# Side-chain changes in a nanobody against a FAS1-like dehydratase domain

The target was a FAS1-like dehydratase domain-containing protein from Actinomycetes, and the sequence used may represent one domain of it. The site lay mainly on β-strands rich in valine, threonine and serine, together with adjoining loops. The binder was a 115-residue nanobody.

Target sequence: MSTDNADDHVVVVTGDPVTVTSEVVARFAESVGAPSGQAPATLAAALTAPVQRAVMEHPDLRIDLSRTLHTAQSSVHHRPIVVGDVLTATATVTGVRSARGGRMIGFDTVLRDPSGTAVQTLSSALLTAEVEG

Starting binder sequence: QVQLQESGGGLVQAGGSLRLSCAVSGITFSRATMYWYRQAPGKQRELVAIITGFGSTEYADSAKGRFTISRDNTKNTVYLQMDNLKPEDTAVYYCNANRGLGDYWGQGTQVTVSS

The predicted pose of the binder on its target:
Amino acid sequence: MSTDNADDHVVVVTGDPVTVTSEVVARFAESVGAPSGQAPATLAAALTAPVQRAVMEHPDLRIDLSRTLHTAQSSVHHRPIVVGDVLTATATVTGVRSARGGRMIGFDTVLRDPSGTAVQTLSSALLTAEVEG
Amino acid sequence: QVQLQESGGGLVQAGGSLRLSCAVSGITFSRATMYWYRQAPGKQRELVAIITGFGSTEYADSAKGRFTISRDNTKNTVYLQMDNLKPEDTAVYYCNANRGLGDYWGQGTQVTVSS
């Protein structure tokens, strides 16, 4: 079937907007042991995780998660998350290529307010086993 | 320094067409995800279209069927072809580049659609 990877690269996933309430911040801070009233840096990861999972589970990518390794992840916090933010995450596949006996899949994730201002950017890479046809 | 420069805006009658361009320097363009946003007077800036480095596209509902985003990696340029323009498309159009951890904006180009 498709082998030139054009269809494998047509993955952009945008999540539903999430409103950051004081209760959300407090509960997340408590669960990770951070001071109350501050949004821990890891809160952004919780907000982006659903779209990142949707990419990894997207049928066009044919990823077997049981045979997949996260090989890299980096992030930048462009501004703090604050109570009252309404944030939307978008994950975009940036590359699929053969590597190390499998496929290397790159995807970038950005967390934005409604005007498009970035709150956090993430760069992620997976190594997944070759799918036997 | 990363530079994004929009061009191609102008005045056009309703039903007409325009093609916007955004020239990009200072990043590896072929791996950047490119966005068009627009901001109408008195409104919040909003997404219009997305194109990945490999050509995957997504469109806002207001743009589907009328606008086409494309890219030419040999010219480090992203385009927005806008057809069947309506007065409500009047806005400043901005390009945005997201590449890895970087997020960059142009200064915008004005599009005005008269009835």

All structures and binding outcomes below were predicted by computation, and none was measured. Residues are numbered sequentially along each chain, not by an antibody scheme.

In the starting model, the binder's CDR2 loop lay against target Val12, Thr92 and Thr94. CDR3 reached target Ser74 to Val76, Asp108, Arg112 and Thr121 to Ser123, while the framework met the target loop around Ser115. Each design was made from the best sequence so far, called the parent sequence, and compared with it.

## Design 1: glycine 100 to leucine

Changing glycine 100 to leucine in CDR3 decreased the binder's predicted affinity. The glycine backbone had formed a hydrogen bond with target Asp108. The leucine lost this bond and, in a shifted pose, packed against target Ser74, Ser75, Val76 and Thr121. Binder Leu101 gave up its own contacts with Ser74 to Val76, so the new side chain appeared mostly to displace its neighbour. Despite new hydrogen bonds from binder Asn98 and Asp103, the starting sequence remained the parent.

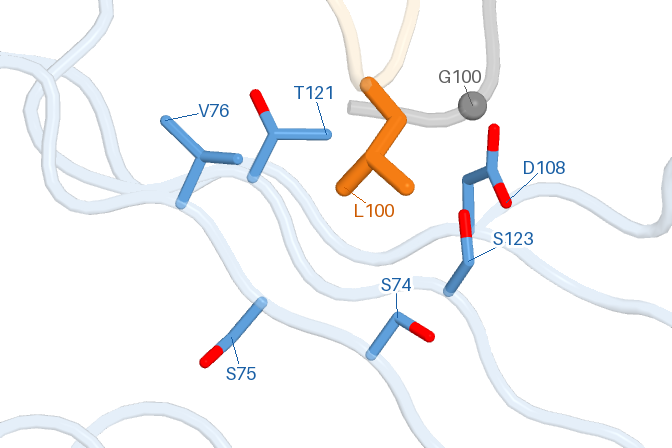
Glycine 100 to leucine near target Ser74 to Val76 and Asp108, with the old residue in gray, the new one in orange and the target in blue. In every panel, a dashed line is a polar contact in that particular model; the text counts only contacts that most of the models share.

## Design 2: threonine 52 to serine, glycine 100 to serine and leucine 101 to methionine

Together, threonine 52 to serine, glycine 100 to serine and leucine 101 to methionine were predicted to leave the binder holding the target much less tightly. In the parent, Thr52 of CDR2 rested on target Thr92, and Gly100 bonded to target Asp108. Leu101 lay among target Ser74 to Val76, Leu122 and Ser123, with a backbone hydrogen bond to Thr121. The variant could not be placed reliably, and the loss could not be assigned to any one change. All were discarded.

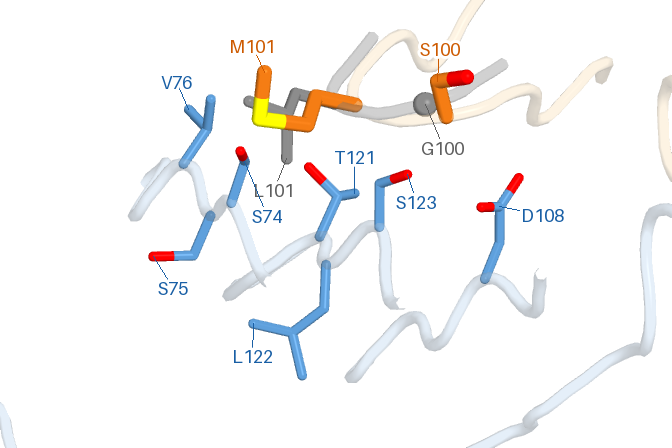
Leucine 101 to methionine and glycine 100 to serine, with target Val76, Asp108 and Thr121 to Ser123.

## Design 3: tyrosine 35 to glutamate, phenylalanine 54 to methionine and serine 56 to alanine

The combination of tyrosine 35 to glutamate, phenylalanine 54 to methionine and serine 56 to alanine was classed by prediction as strongly affinity-reducing. Tyr35 of CDR1 had grazed target Thr90, Thr92, Val110 and Arg112. In CDR2, Phe54 had packed against target His9, Thr94 and Gly95, and Ser56 had brushed Val10 and Val11. No dependable pose emerged. Removing both aromatic rings may have cost useful surface, but the effects were not separable, and the parent was kept.

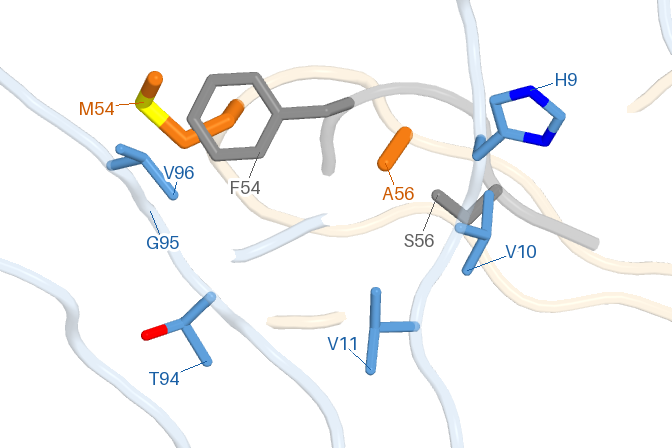
Phenylalanine 54 to methionine and serine 56 to alanine, with target His9 to Val11 and Thr94.

## Design 4: glutamate 58 to aspartate

Glutamate 58 to aspartate was evaluated in CDR2 and hurt predicted binding. The glutamate had leaned on target Val12, whereas the variant's position on the target was uncertain. Aspartate keeps the charge but has one methylene less, which plausibly left less nonpolar surface for the valine and drew the charge nearer to it. The change was dropped.

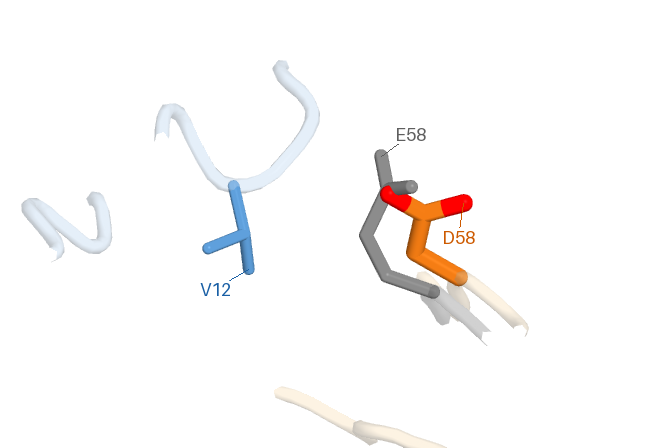
Glutamate 58 to aspartate beside target Val12.

## Design 5: asparagine 96 to glutamine

For asparagine 96 to glutamine in CDR3, the computed verdict was highly detrimental. The asparagine had formed a hydrogen bond with target Arg112, and no convincing complex was found with glutamine. Both residues carry an amide, so the extra length may have moved that group out of bonding position. Asn96 was retained.

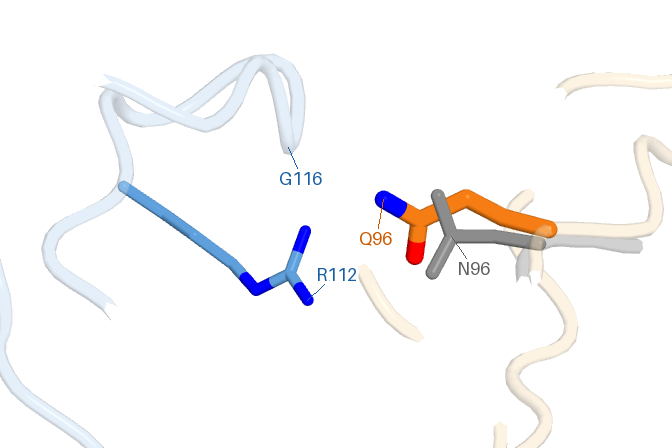
Asparagine 96 to glutamine, with target Arg112 and Gly116.

## Design 6: tyrosine 35 to phenylalanine, isoleucine 50 to leucine and phenylalanine 54 to isoleucine

The variant carrying tyrosine 35 to phenylalanine, isoleucine 50 to leucine and phenylalanine 54 to isoleucine was predicted to engage the target far less strongly than the parent sequence. Tyr35 had made only glancing contacts, as had Ile50 of CDR2 with target Val12, while Phe54 had sat against target His9, Thr94 and Gly95. The replacements were all hydrophobic, yet the variant had no reliable pose. Shape may have mattered, although the responsible change was not identified. None was carried forward.

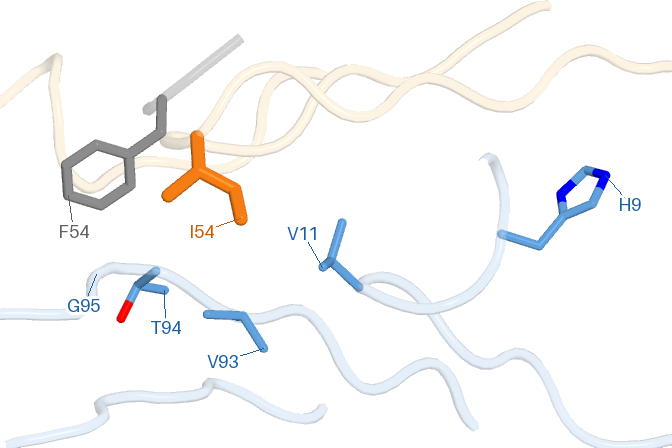
Phenylalanine 54 to isoleucine, with target His9 and Val93 to Gly95.

## Design 7: glutamate 58 to glutamine

Introducing glutamine in place of glutamate 58 increased the predicted affinity. Glutamine kept the packing on target Val12 and added a hydrogen bond to target Thr14. Elsewhere, binder Phe54 gained contact with target Val10, and binder Gln44 lost contact with target Pro114. Considered alongside aspartate, this suggested that the uncharged valine and threonine surface suited a side chain of glutamate's length with a neutral tip. This design became the parent sequence.

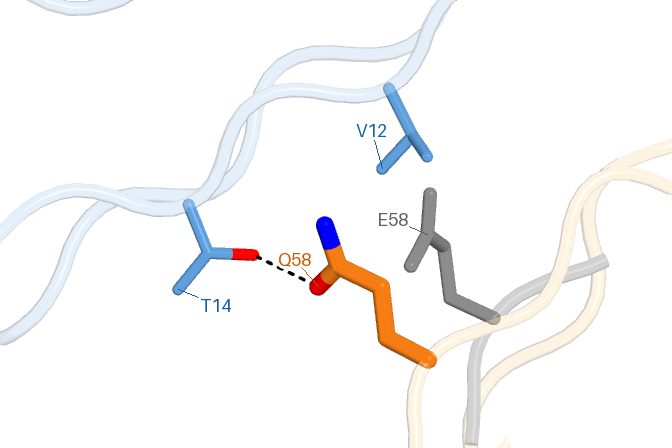
Glutamate 58 to glutamine, with target Val12 and Thr14.

## Design 8: tyrosine 35 to methionine, serine 56 to lysine and glutamine 58 to tyrosine

With tyrosine 35 to methionine, serine 56 to lysine and glutamine 58 to tyrosine, the binder was expected to bind much less tightly. In the new parent, Tyr35 packed against target Arg112, Ser56 against Val10, and Gln58 against Val12 while bonding to Thr14. The variant did not dock convincingly. Losing the amide or crowding the valines with larger residues could have contributed, but neither was tested alone. The parent stood.

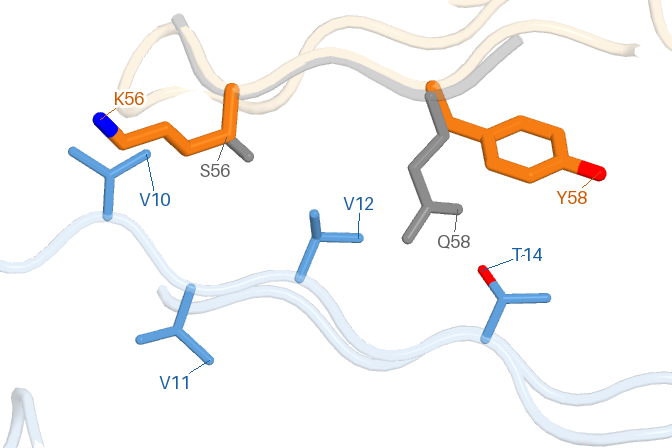
Serine 56 to lysine and glutamine 58 to tyrosine, overlaid on the parent's pose, with target Val10 to Val12 and Thr14.

## Design 9: asparagine 98 to threonine

Asparagine 98 to threonine in CDR3 was predicted to be sharply affinity-reducing. The asparagine had packed against target Val110, whereas threonine lost that contact and only skimmed target Arg112. Threonine branches close to the backbone and may have fitted the loop poorly, although the contacts alone did not account for so large an effect. Asn98 was kept.

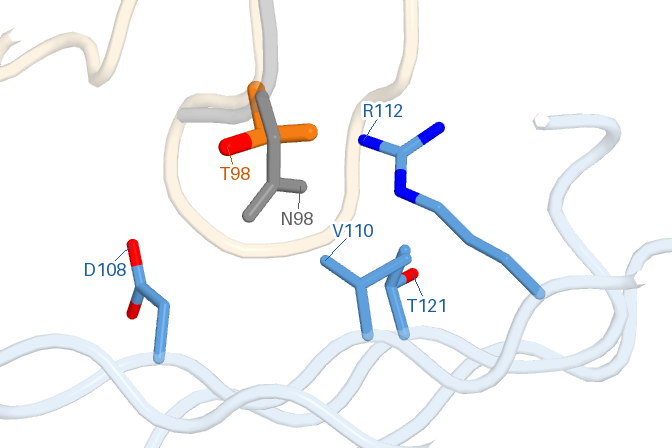
Asparagine 98 to threonine, with target Asp108, Val110, Arg112 and Thr121.

## Design 10: glycine 100 to threonine

Binding was modelled for glycine 100 to threonine, which hurt it badly. The parent's backbone hydrogen bond to target Asp108 had no counterpart to inspect, because the variant lacked a trustworthy pose. Leucine, threonine and, in combination, serine had now all fared worse than glycine. The loop probably needed either the space or the backbone angles that glycine allows, and the parent was unchanged.

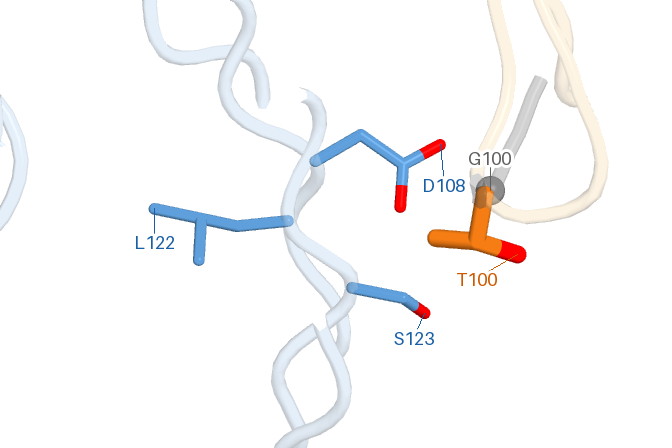
Glycine 100 to threonine, overlaid on the parent's pose, with target Asp108, Leu122 and Ser123.

## Design 11: threonine 52 to serine

Threonine 52 to serine, this time alone, was judged beneficial to predicted binding. Threonine had packed against target Val12 and Thr92, while serine touched these residues and Val10 only lightly. Binder Gln58, however, gained a hydrogen bond to the backbone of target Val12. Removing the methyl group may have let CDR2 settle better against the strand. The result also suggested that the CDR3 changes had caused the loss in design 2, although the parent differed. Ser52 joined Gln58 in the parent sequence.

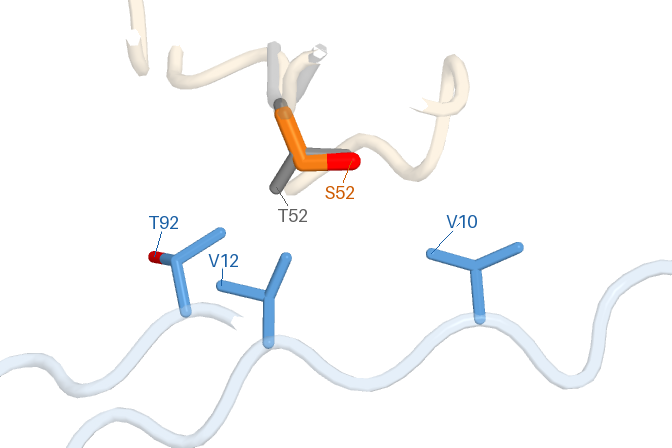
Threonine 52 to serine, with target Val10, Val12 and Thr92.

## Design 12: glycine 55 to serine

The glycine 55 to serine variant engaged the target about as strongly as the parent sequence in the prediction. Neither residue at this CDR2 position made a consistent target contact, which probably explained the tolerance. The neighbouring binder Ser56 lost its packing on target Val10 without evident cost. The change was not adopted.

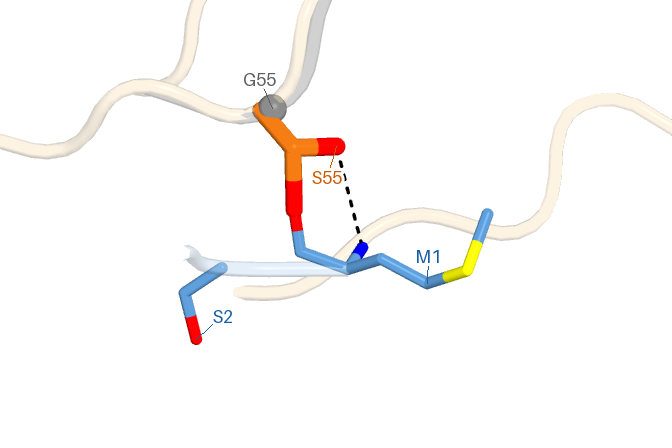
Glycine 55 to serine, with target Met1 and Ser2.

## Design 13: phenylalanine 54 to arginine

Changing phenylalanine 54 to arginine lowered the computed affinity. The ring had covered target Val10, Val93, Thr94 and Gly95. Arginine still touched Val10 but left the others and formed a salt bridge with target Asp7, while binder Thr33 lost its hydrogen bond to target Thr92. An ion pair near the target's possibly mobile N-terminus apparently did not repay the lost strand contacts. Phe54 stayed in the parent.

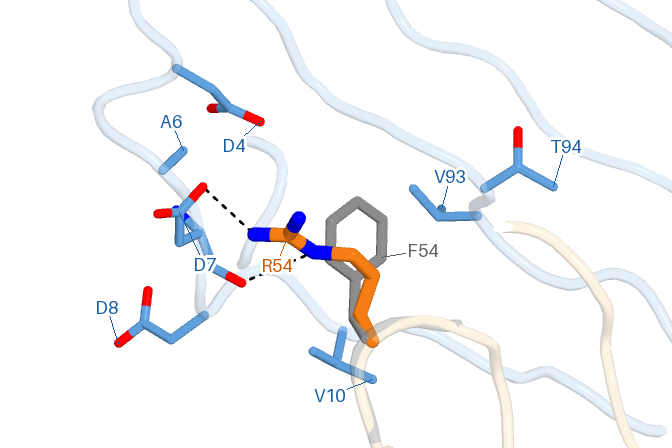
Phenylalanine 54 to arginine, with target Asp7, Val10, Val93 and Thr94.

## Design 14: threonine 33 to tyrosine

Threonine 33 to tyrosine in CDR1 was predicted to leave the binder far less tightly bound. The threonine had both packed against target Thr92 and formed a hydrogen bond with it. No reliable arrangement was obtained with tyrosine, whose ring was probably too large and would hold the hydroxyl much farther out. The change was rejected.

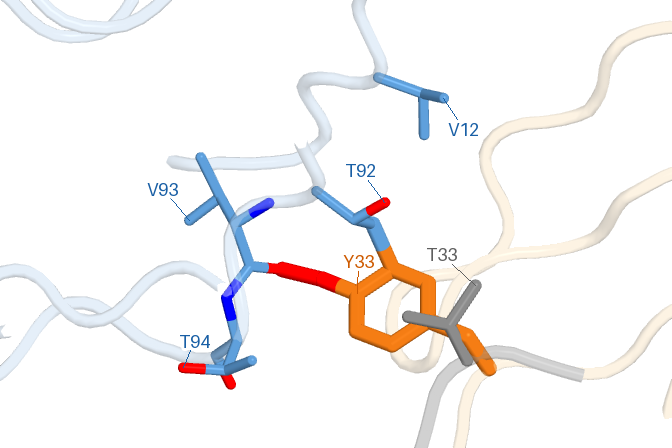
Threonine 33 to tyrosine, with target Val12 and Thr92 to Thr94.

## Design 15: leucine 101 to threonine

Leucine 101 to threonine was classed as roughly affinity-neutral in the model. Threonine preserved the packing on target Ser74 to Val76 and Leu122 and the backbone hydrogen bond to Thr121. It lost contact with Ser123 but added packing on Thr121. This partly polar patch therefore seemed not to require a large hydrophobic residue. With no clear gain, Leu101 was retained.

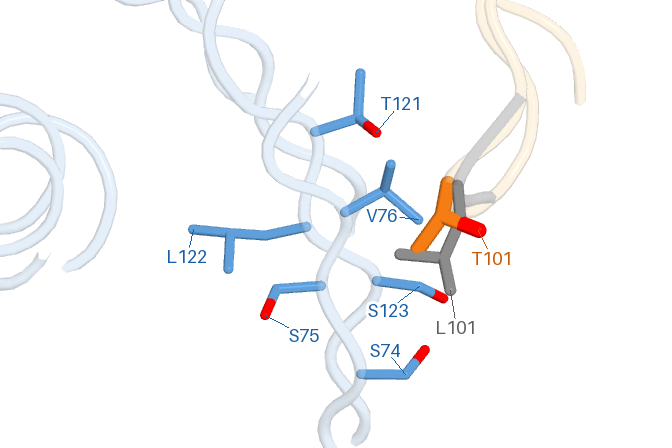
Leucine 101 to threonine, with target Ser74 to Val76 and Thr121 to Ser123.

## Design 16: leucine 101 to proline

Evaluation of leucine 101 to proline indicated that it hurt predicted binding. The backbone hydrogen bond to target Thr121 survived, but of leucine's packing partners only Val76 remained. Proline's ring folds back onto the backbone and probably covered too little of the patch that leucine and threonine both spanned. The parent was kept.

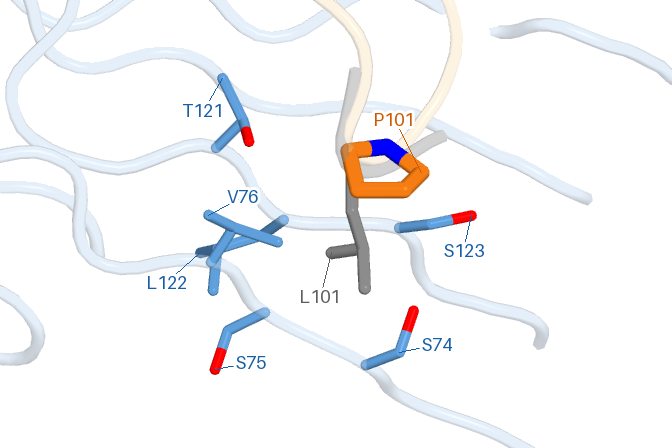
Leucine 101 to proline, with target Ser74 to Val76 and Thr121 to Ser123.

## Design 17: tyrosine 35 to tryptophan, phenylalanine 54 to leucine and serine 56 to glycine

For tyrosine 35 to tryptophan, phenylalanine 54 to leucine and serine 56 to glycine together, the computed verdict was beneficial. Tyrosine had packed only against target Arg112, whereas tryptophan also reached Thr90 and Val110. Leu54 kept target Val93 and Thr94 but gave up Val10 and Gly95. Gly56 merely grazed Val10, on which serine had rested, and Val12, while binder Ser52 gained packing on target Thr92. The broader indole ring may have filled the interface better while CDR2 became less bulky, but no change was isolated. All three were carried forward.

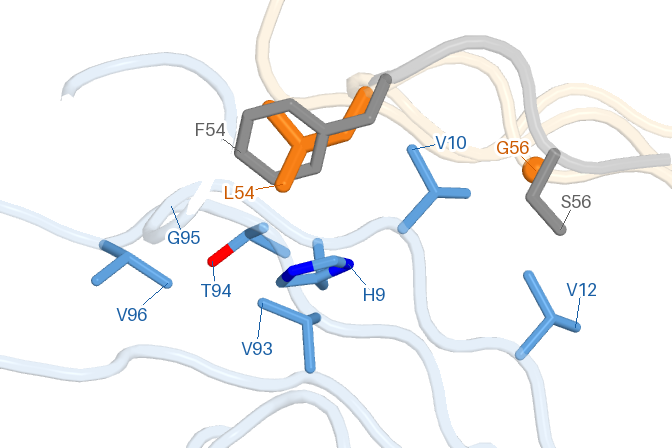
Phenylalanine 54 to leucine and serine 56 to glycine, with target Val10, Val12, Val93 and Thr94.

## The final design and the target's preferences

Design 17 was the best overall, with a confidently modelled interface and much stronger predicted binding than the start. It carried Trp35, Ser52, Leu54, Gly56 and Gln58.

Final binder sequence: QVQLQESGGGLVQAGGSLRLSCAVSGITFSRATMWWYRQAPGKQRELVAIISGLGGTQYADSAKGRFTISRDNTKNTVYLQMDNLKPEDTAVYYCNANRGLGDYWGQGTQVTVSS

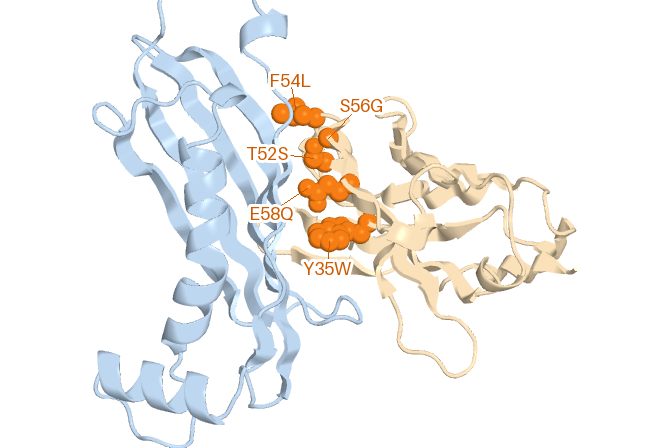
The final complex, with the target in pale blue, the binder in pale orange and side chains that differ from the start as orange spheres.

In CDR3, the predictions favored the original residues: Asn96 bonded to target Arg112, Asn98 against Val110, and Gly100 with its backbone bonded to Asp108. Position 101 accepted leucine or threonine across target Ser74 to Val76 and Leu122. Binder Asp103 formed a salt bridge with target Arg112, and framework Tyr37, Gln44, Arg45 and Trp105 met target Ser115 and Gly116, but these binder positions were never varied.

In CDR1 and CDR2, the predictions favored small hydroxyl residues at 33 and 52 beside target Thr92, and a long neutral amide at 58 for target Val12 and Thr14. Tryptophan 35 over target Thr90, Val110 and Arg112, leucine 54 on Val93 and Thr94, and glycine 56 were supported only as a set. The changes to avoid, by these predictions, were a side chain at 100, a longer amide at 96, threonine at 98, proline at 101, a bulky ring at 33, an acid at 58 and arginine at 54.